Antibody Fv mutations and their predicted effects on binding to a DUF1413 protein

The surface this antibody covered on the DUF1413 domain-containing protein from Eubacteriales combined the N-terminal region, a later helix and the loop following that helix. It offered a patch of leucine, valine and isoleucine side chains, bordered by polar and charged residues.

Target sequence: MDLLSRAIGRLETLDSNTQFILEDLFTSKEWSNLQNLNQTYSLGRSFKKVVDLNVLSVEALPDNGGTQRYKKI

Starting Fv: VH: QVQLVQSGAEVKKPGSSVKVSCKASGYTFSTDVISWVRQAPGQGLEWMGRILPIVDSTNYAQKFQGRVTITADKSTSTAYMELSSLRSEDTAVYYCARLNFDYGDDYGLDYWGQGTTVTVSS VL: QSVLTQPPSASGTPGQRVTISCSGSSSNIGRGGVNWYQQLPGTAPKLLIYDNNKRPRGVPDRFSGSKSGTSASLAISGLQSEDEADYYCAAYDSISYTTVFGGGIKLTVL

Backbone model:
């Protein structure tokens, strides 16, 4: 139903100090479906904005031009 | 349709506390951010704080740190704002509002409650 | 007092264009999107413009927003008497992790 709520809920499965990208919060099948529906970019922007509000136990790692990386705190 | 319905007006004495409720419907409460904004008579909007209900995480404006507590009850889709140690300058209309990120766009505070008037008089 | 600076008032006549300004800093307007709120007398604020220049459904295209550097503007063309309201700019501040508002500007339609 709500893609952003699934991503945030799946953060609970990560151990502290785990580095991840948004794709890691989904199964391969789920992610392929999001790619086919052209939804990965908008989801990525939404997730980053929530992280930037400082309301999740997640740190955005420095951008090096690739996919945005995160760390579970 | 998205709707935020707030509790009714309150008259309070200095030194007491007030707890305002904001019941949400028509969207997924747990993953949207609820913000609280107040407006004293004849004054501008003043941001108080926010909560992300799914992880029960809050941010507060420095001015209210230590006096404000924002909570959420996911089972009733209701957010609460409690302000303690009330003073006459806390007389204001208190609003809840939703911050929406569902589609990657930043909609700001796209739906507002009707407001709750709190009068603090000695 | 307010983190974002707006003039306290503006006025115009029906049919004219009015521009309302908002000034901030590199940690808020200079970094993220600007939102605008309209507040009619005795009512809750209503989102008018989001992400600098986007209109929510139901907001007429005579309302437009823009941003340059740390400043933002709201333009109202074809001014109508029902546009008489208070207008607030707002942004997220990345240093304080808060939403910050302008002081509001009272628009009078003469």
């Amino acid at each position: 139903m709500d893609l952003l709520s699934r991503a945030i809920g799946r953060l609970e499965t990560l151990d502290s100090n785990t580095q991840f990208i948004l794709e890691d919060l989904f199964t391969s099948k789920e992610w392929s479906n999001l790619q086919n529906l052209n939804q990965t970019y908008s989801l990525g922007r939404s997730f980053k904005k929530v992280v930037d509000l400082n309301v999740l136990s997640v740190e955005a790692l420095p951008d090096n031009g690739g996919t945005q990386r995160y760390k579970k705190i | 349709q998205v709707q935020l319905v707030q509790s009714g007006a309150e008259v309070k004495k200095p030194g007491s506390s007030v707890k305002v409720s904001c019941k949400a419907s028509g969207y997924t409460f747990s993953t949207d951010v609820i913000s609280w904004v107040r407006q004293a008579p004849g004054q501008g909007l003043e941001w108080m704080g926010r909560i992300l209900p799914i992880v029960d995480s809050t941010n507060y404006a420095q001015k209210f740190q230590g006096r404000v507590t924002i909570t959420a009850d996911k089972s009733t889709s209701t957010a609460y704002m409690e302000l303690s140690s009330l003073r006459s300058e806390d007389t204001a209309v208190y609003y809840c509002a939703r911050l929406n990120f569902d589609y990657g766009d930043d909609y700001g505070l796209d739906y507002w409650g009707q407001g709750t008037t709190v009068t603090v008089s000695s | 007092q307010s983190v974002l600076t707006q003039p306290p008032s503006a006025s115009g006549t029906p049919g004219q264009r009015v521009t309302i300004s908002c000034s901030g800093s590199s940690s808020n307007i200079g970094r993220g999107g600007v939102n605008w709120y309209q507040q009619l007398p005795g009512t809750a604020p209503k989102l008018l413009i989001y992400d600098n220049n986007k209109r929510p459904r139901g907001v007429p295209d005579r309302f437009s927003g823009s941003k340059s550097g740390t400043s933002a503007s709201l333009a109202i063309s074809g001014l109508q008497s029902e546009d008489e309201a208070d207008y607030y700019c707002a942004a997220y501040d990345s240093i304080s992790y808060t939403t910050v508002f302008g002081g509001g500007i009272k628009l009078t339609v003469l």

All complex structures here were predictions, and effects on binding were computed from their interfaces rather than measured. Numbering runs sequentially along each chain. Antibody residues are marked heavy or light, and all others belong to the target.

At the start, heavy CDR-H2 lay over Ile8, Leu53, Val55 and Leu56, while CDR-H3 followed the helix from Arg45 to Leu53. Heavy Thr31 reached Asp2, and light CDR-L3 met Asp52 through Asn54. Each trial was built on the current lead, the best design up to that point, and compared with it.

Trial 1. Aspartate in place of heavy Asn100, with phenylalanine in place of heavy Tyr107, was predicted to strengthen binding. Neither original CDR-H3 residue had kept a steady contact. Heavy Phe107 now rested against Lys49 and Leu53, while heavy Asp100 only grazed Lys49. Hydrogen bonds also appeared from heavy Arg50 to the Leu53 backbone and from the heavy Asp106 backbone to Lys49. A ring covering nonpolar surface and an acid near a lysine were both plausible benefits, and the pair became the current lead.

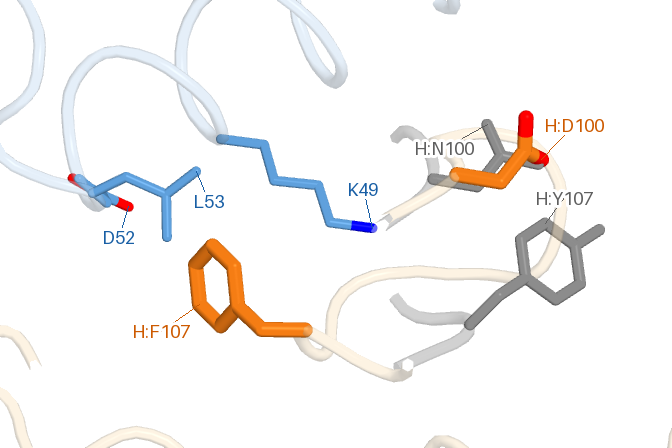
Heavy Asp100 and Phe107 near target Lys49, Asp52 and Leu53, with the old binder laid onto the new pose (old side chains gray, new ones orange, target residues blue). The close-ups each come from a single predicted structure, whose polar contacts are dashed; a bond that most other predictions lack is treated as absent in the text.

Trial 2. Tyrosine in place of heavy Thr31 and leucine in place of light Tyr97 ranked far worse. Heavy Thr31 had hydrogen-bonded to Asp2 and touched Leu4 and Ser5, and light Tyr97 had leaned on Asn54. The variant could not be placed reliably on the target, so crowding by the larger CDR-H1 side chain was only a possible explanation.

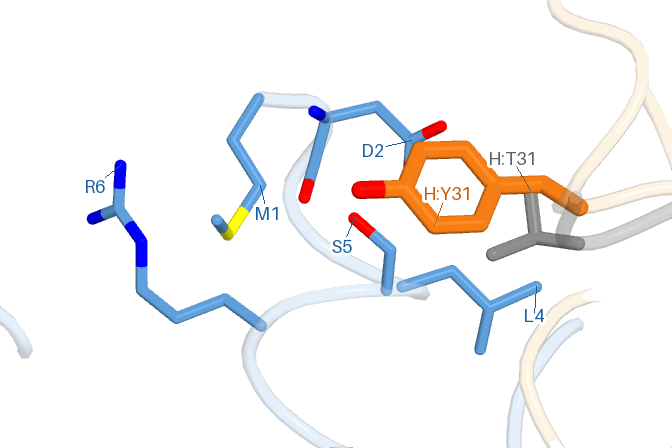
Tyrosine in place of heavy Thr31, laid onto the earlier design's pose near target Asp2, Leu4 and Ser5.

Trial 3. With serine in place of heavy Thr31 and histidine in place of heavy Arg50, the Fv was predicted to bind more tightly. Heavy Ser31 kept the Asp2 hydrogen bond but gave up the packing on Leu4 and Ser5. In CDR-H2, heavy His50 still touched Leu53 without bonding to its backbone, a job that heavy Asn59 took up. Heavy Val55 gained contact with Leu56, and the heavy Tyr103 backbone bonded to Lys49. A compact, largely neutral histidine may have suited the hydrophobic patch better than arginine, though neither mutation was tested alone. Both were carried forward.

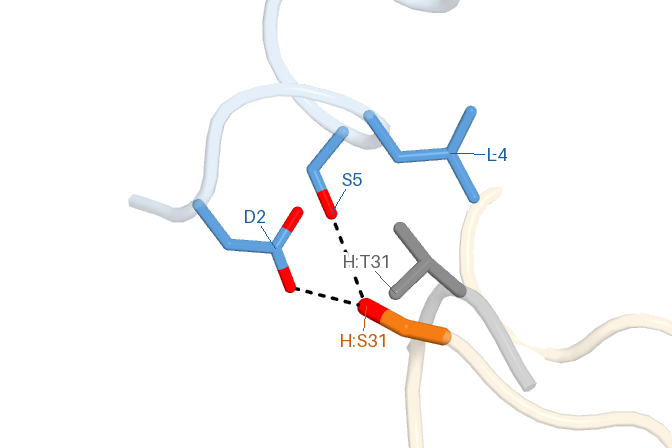
Serine in place of heavy Thr31, beside target Asp2, Leu4 and Ser5.

Trial 4. Aspartate in place of both heavy Ser57 and light Tyr97 was predicted to weaken binding greatly. Heavy Ser57 had sat against target Val55 and bonded to its backbone, while light Tyr97 had covered Asn54. No trustworthy pose emerged. Burying carboxylates against this uncharged stretch of loop may have cost them their water without supplying a positive partner.

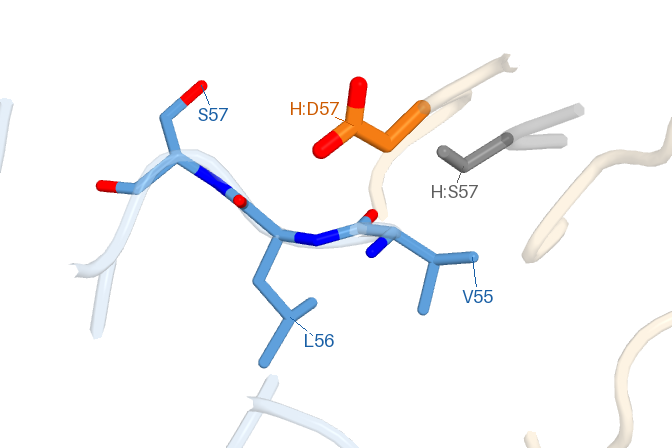
Aspartate in place of heavy Ser57, beside target Val55, Leu56 and Ser57.

Trial 5. Tyrosine in place of heavy Asp100, together with glutamate in place of heavy Phe107, ranked much worse. The old residues had supplied a backbone hydrogen bond to Lys49 and packing against Lys49 and Leu53, but neither replacement held a lasting contact. Heavy Phe101 and heavy Tyr103 also lost their backbone bonds to Lys49, and heavy Asp102 lost its bond to Ser46. Although heavy Ser31 gained contact with Ser5, the pattern suggested a loosening across CDR-H3.

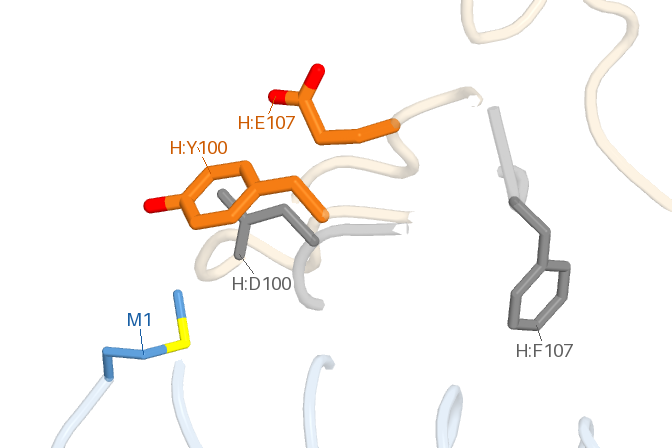
Heavy Tyr100 and Glu107, with the old binder laid onto the new pose and target Met1 drawn.

Trial 6. Putting aspartate in place of heavy Asn59 and arginine in place of heavy Phe107 sharply weakened predicted binding. The asparagine had bonded to the Leu53 backbone, and the ring had covered Lys49 and Leu53. The new pose was too uncertain to interpret. In chemical terms, aspartate lacks asparagine's hydrogen-bond donor, and arginine could have been repelled by Lys49.

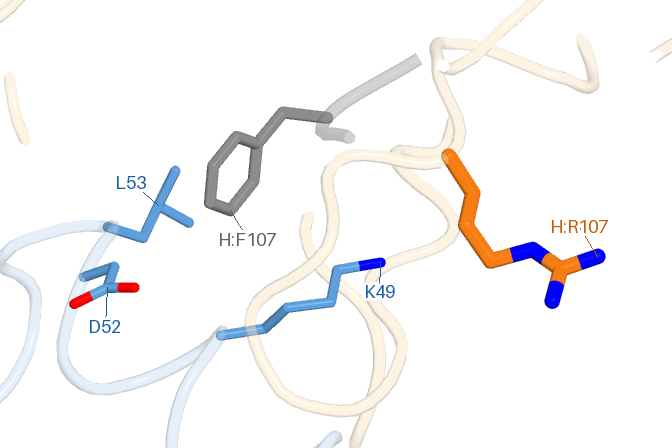
Arginine in place of heavy Phe107, laid onto the earlier design's pose near target Lys49, Asp52 and Leu53.

Trial 7. Arginine in place of heavy His50 and phenylalanine in place of light Tyr97 ranked far below the current lead. Heavy Arg50 touched Leu53 and target Val55 and regained its bond to the Leu53 backbone, while heavy Asn59 lost its own. Light Phe97 met Asn54 as tyrosine had, and heavy Ser31 picked up Ser5. These modest contact changes did not explain so large a drop.

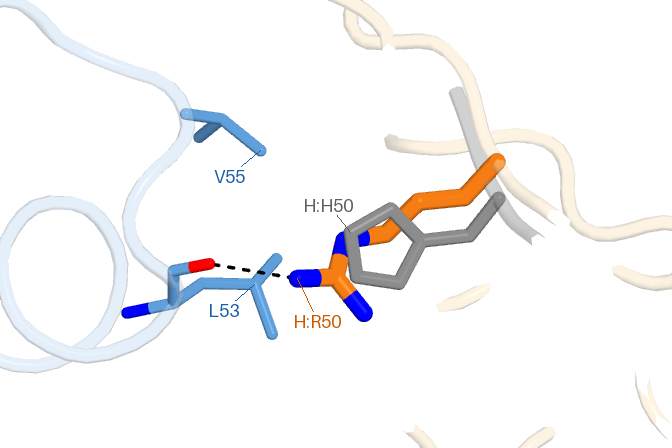
Arginine in place of heavy His50, beside target Leu53 and Val55.

Trial 8. The variant with leucine in place of heavy Phe101 and glutamate in place of heavy Asp105 was predicted to bind much more weakly. Heavy Phe101 had spanned Leu4, Lys49, Val50 and Leu53, with a backbone bond to Lys49, whereas leucine reached only Leu4 and Val50. The salt bridge from heavy Asp105 to Arg45 gave way to glancing contacts with Arg45 and Lys49, and light Tyr92 lost its bond to the Leu53 backbone. Both mutations preserved chemical class, which suggested that shape and reach mattered at one or both sites.

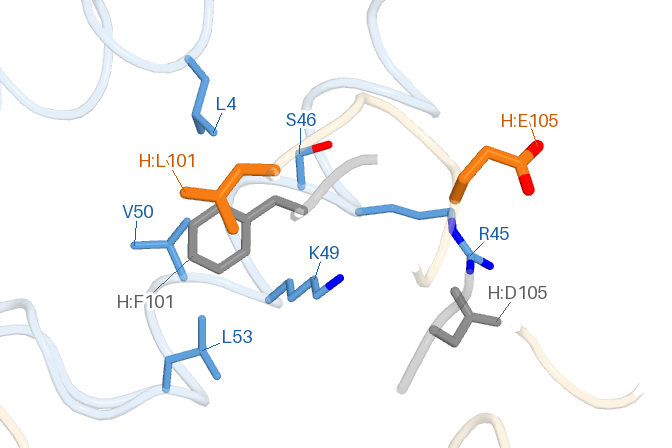
Heavy Leu101 and Glu105, with target Leu4, Arg45, Lys49, Val50 and Leu53.

Trial 9. Threonine in place of heavy Ser57, plus proline in place of heavy Asp105, ranked far worse. No dependable pose showed whether threonine kept serine's hold on target Val55. Proline removed the charge that had paired with Arg45 and may also have distorted CDR-H3, although threonine's extra methyl group could have contributed.

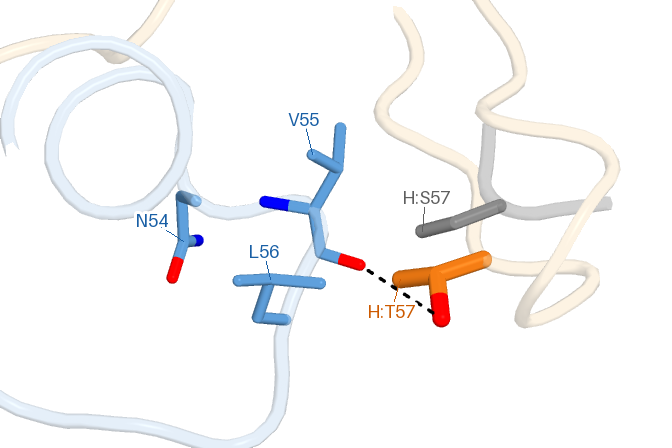
Threonine in place of heavy Ser57, beside target Asn54, Val55 and Leu56.

Trial 10. Methionine in place of heavy Phe101 and threonine in place of light Tyr97 were predicted to weaken binding. Methionine retained packing on Lys49, Val50 and Leu53 but lost Leu4 and the backbone bond to Lys49. Light Thr97 stayed against Asn54 and added a hydrogen bond to it. CDR-H2 gained contacts with Ile8, Val50 and the Leu53 backbone, but bonds from heavy Ser31 to Asp2, heavy Asp102 to Ser46 and heavy Tyr103 to Lys49 disappeared. A flexible side chain may have anchored CDR-H3 less well than the ring.

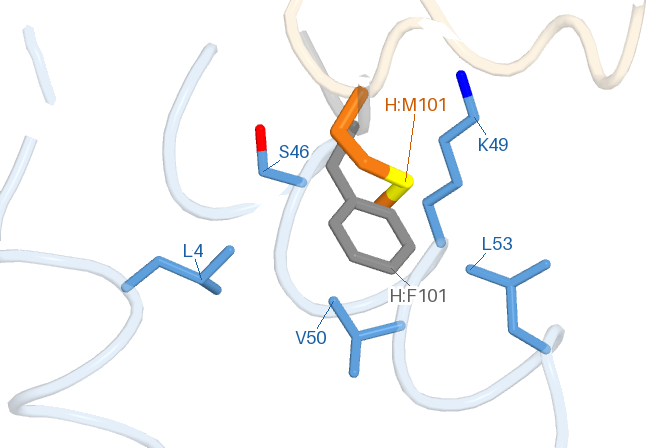
Methionine in place of heavy Phe101, among target Leu4, Ser46, Lys49, Val50 and Leu53.

Trial 11. Methionine in place of heavy Leu52, with tyrosine in place of heavy Phe107, left predicted binding about the same. Heavy Met52 kept contact with target Val55 and added Val50. Heavy Tyr107 preserved the ring's packing and bonded to the Lys49 backbone. Meanwhile, heavy Asp100 lost its bond to Lys49 and heavy Asp102 its bond to Ser46, perhaps offsetting those gains. The current lead stayed as it was.

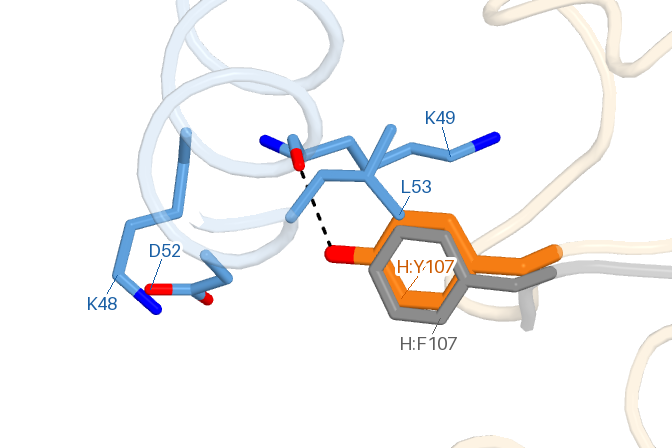
Tyrosine in place of heavy Phe107, near target Lys48, Lys49, Asp52 and Leu53.

Trial 12. With asparagine in place of heavy Asp105 and isoleucine in place of heavy Phe107, the design ranked much worse. Its position on the target was unresolved. A neutral amide could not reproduce the Arg45 salt bridge, and branched isoleucine may have covered Lys49 and Leu53 less well than a flat ring.

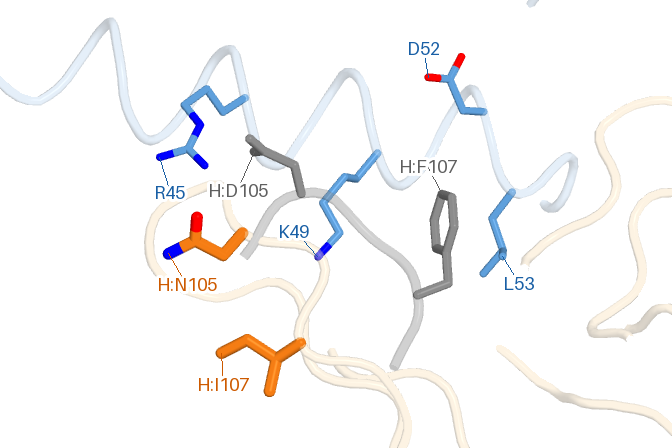
Heavy Asn105 and Ile107, laid onto the earlier design's pose near target Arg45, Lys49, Asp52 and Leu53.

Trial 13. Tryptophan in place of heavy Gly104 and arginine in place of light Tyr92 brought a large fall in predicted binding. Tryptophan traded glycine's backbone bond to Lys49 for packing on Lys49 and Leu53. Light Arg92 lay against Asp52 and kept the bond to its backbone, but lost tyrosine's packing and hydrogen bond at Leu53. Contacts shifted across CDR-H2, and the bonds from heavy Ser31 to Asp2 and heavy Ser57 to target Val55 vanished, suggesting that the Fv had settled differently.

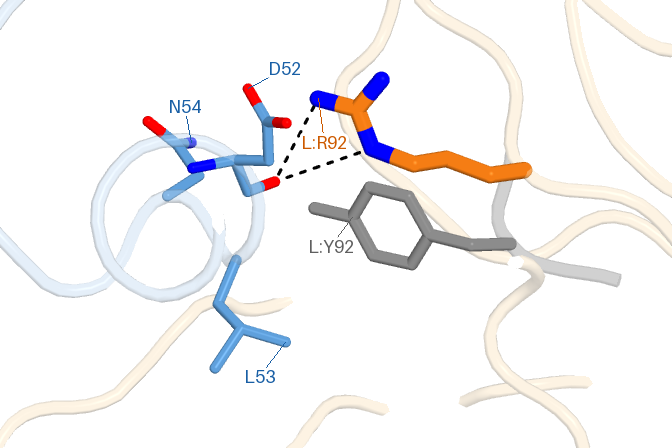
Arginine in place of light Tyr92, beside target Asp52, Leu53 and Asn54.

Trial 14. Leucine in place of heavy Tyr103, with tyrosine in place of heavy Phe107, ranked better. Heavy Leu103 kept the backbone bond to Lys49, which needed no aromatic side chain. Heavy Tyr107 again covered Lys49 and Leu53 and bonded to the Lys49 backbone. Unlike in trial 11, the bonds from heavy Asp100 and heavy Asp102 survived, which may explain the different outcome. This pair joined the current lead.

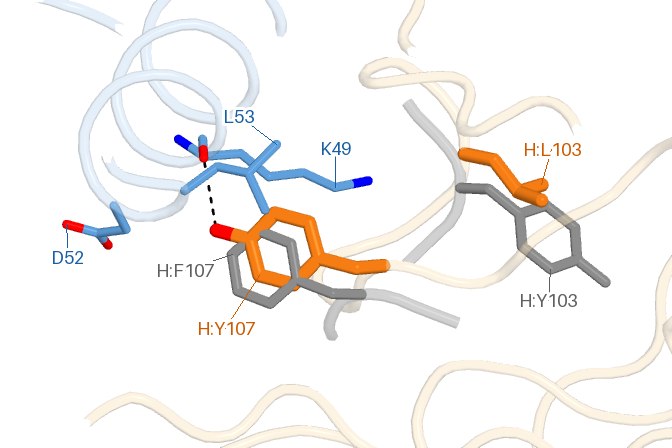
Heavy Leu103 and Tyr107, near target Lys49, Asp52 and Leu53.

Trial 15. An Fv carrying tyrosine in place of heavy Val55 and glycine in place of heavy Leu99 was predicted to bind far more weakly. The valine had rested on Leu56 and the leucine on Leu53, and the variant gave no reliable pose. Tyrosine may have crowded the hydrophobic patch, while glycine could have left a cavity and loosened the base of CDR-H3.

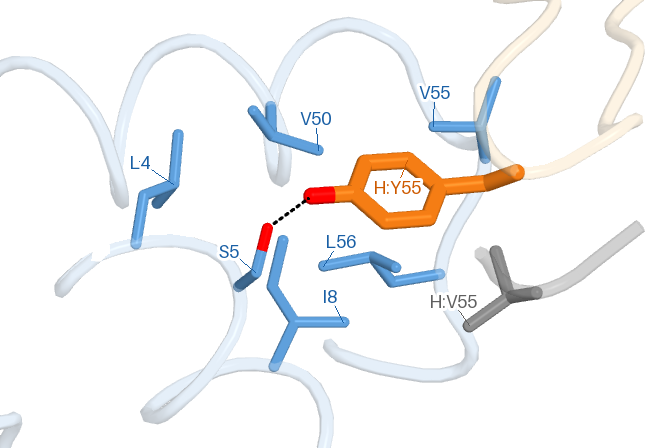
Tyrosine in place of heavy Val55, near target Leu4, Ile8, Val50, Val55 and Leu56.

The best design overall came from trial 14. It ranked far better than the start and had a confidently predicted interface. It carried heavy Ser31, His50, Asp100 and Leu103, with heavy position 107 back at its original tyrosine and the light chain unchanged.

Final Fv: VH: QVQLVQSGAEVKKPGSSVKVSCKASGYTFSSDVISWVRQAPGQGLEWMGHILPIVDSTNYAQKFQGRVTITADKSTSTAYMELSSLRSEDTAVYYCARLDFDLGDDYGLDYWGQGTTVTVSS VL: QSVLTQPPSASGTPGQRVTISCSGSSSNIGRGGVNWYQQLPGTAPKLLIYDNNKRPRGVPDRFSGSKSGTSASLAISGLQSEDEADYYCAAYDSISYTTVFGGGIKLTVL

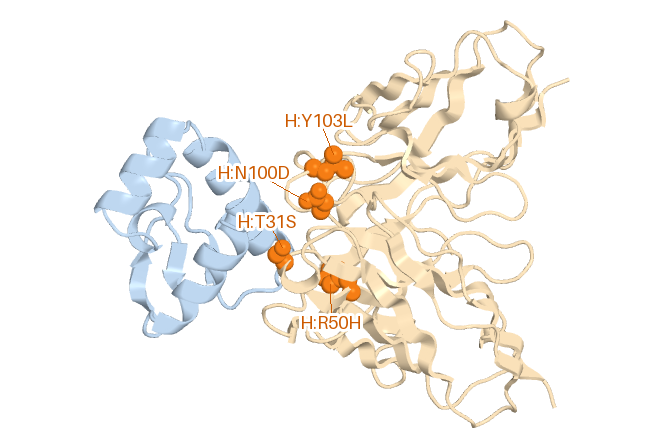
The whole final complex, with the target pale blue, the binder pale orange and side chains that differ from the start as orange spheres.

The predictions favored a binder that surrounded Leu53 with rings and nonpolar side chains: heavy His50, Leu99, Phe101 and Tyr107, plus light Tyr92. The better designs had phenylalanine at heavy 101, tyrosine or phenylalanine at heavy 107, and light Tyr97 against Asn54. They also held Lys49 through CDR-H3 backbone hydrogen bonds, including those of heavy Asp100 and Gly104, with heavy Asp102 on Ser46 and heavy Asp105 paired with Arg45. Aliphatic residues at heavy 52, 54 and 55 covered the remaining hydrophobic surface, while small polar residues at heavy 31, 57 and 59 bonded to Asp2 and exposed target backbone.

Because mutations came in pairs, the lessons for single positions remained inferences. The predictions disfavored variants that put charges at heavy 107 or against the target's Leu53 to Val55 stretch, replaced heavy Asp105, removed the heavy Leu99 side chain, or introduced bulky rings at heavy 31, 55 or 104. They favored modest changes that kept the CDR-H3 hydrogen bonds around Lys49 intact.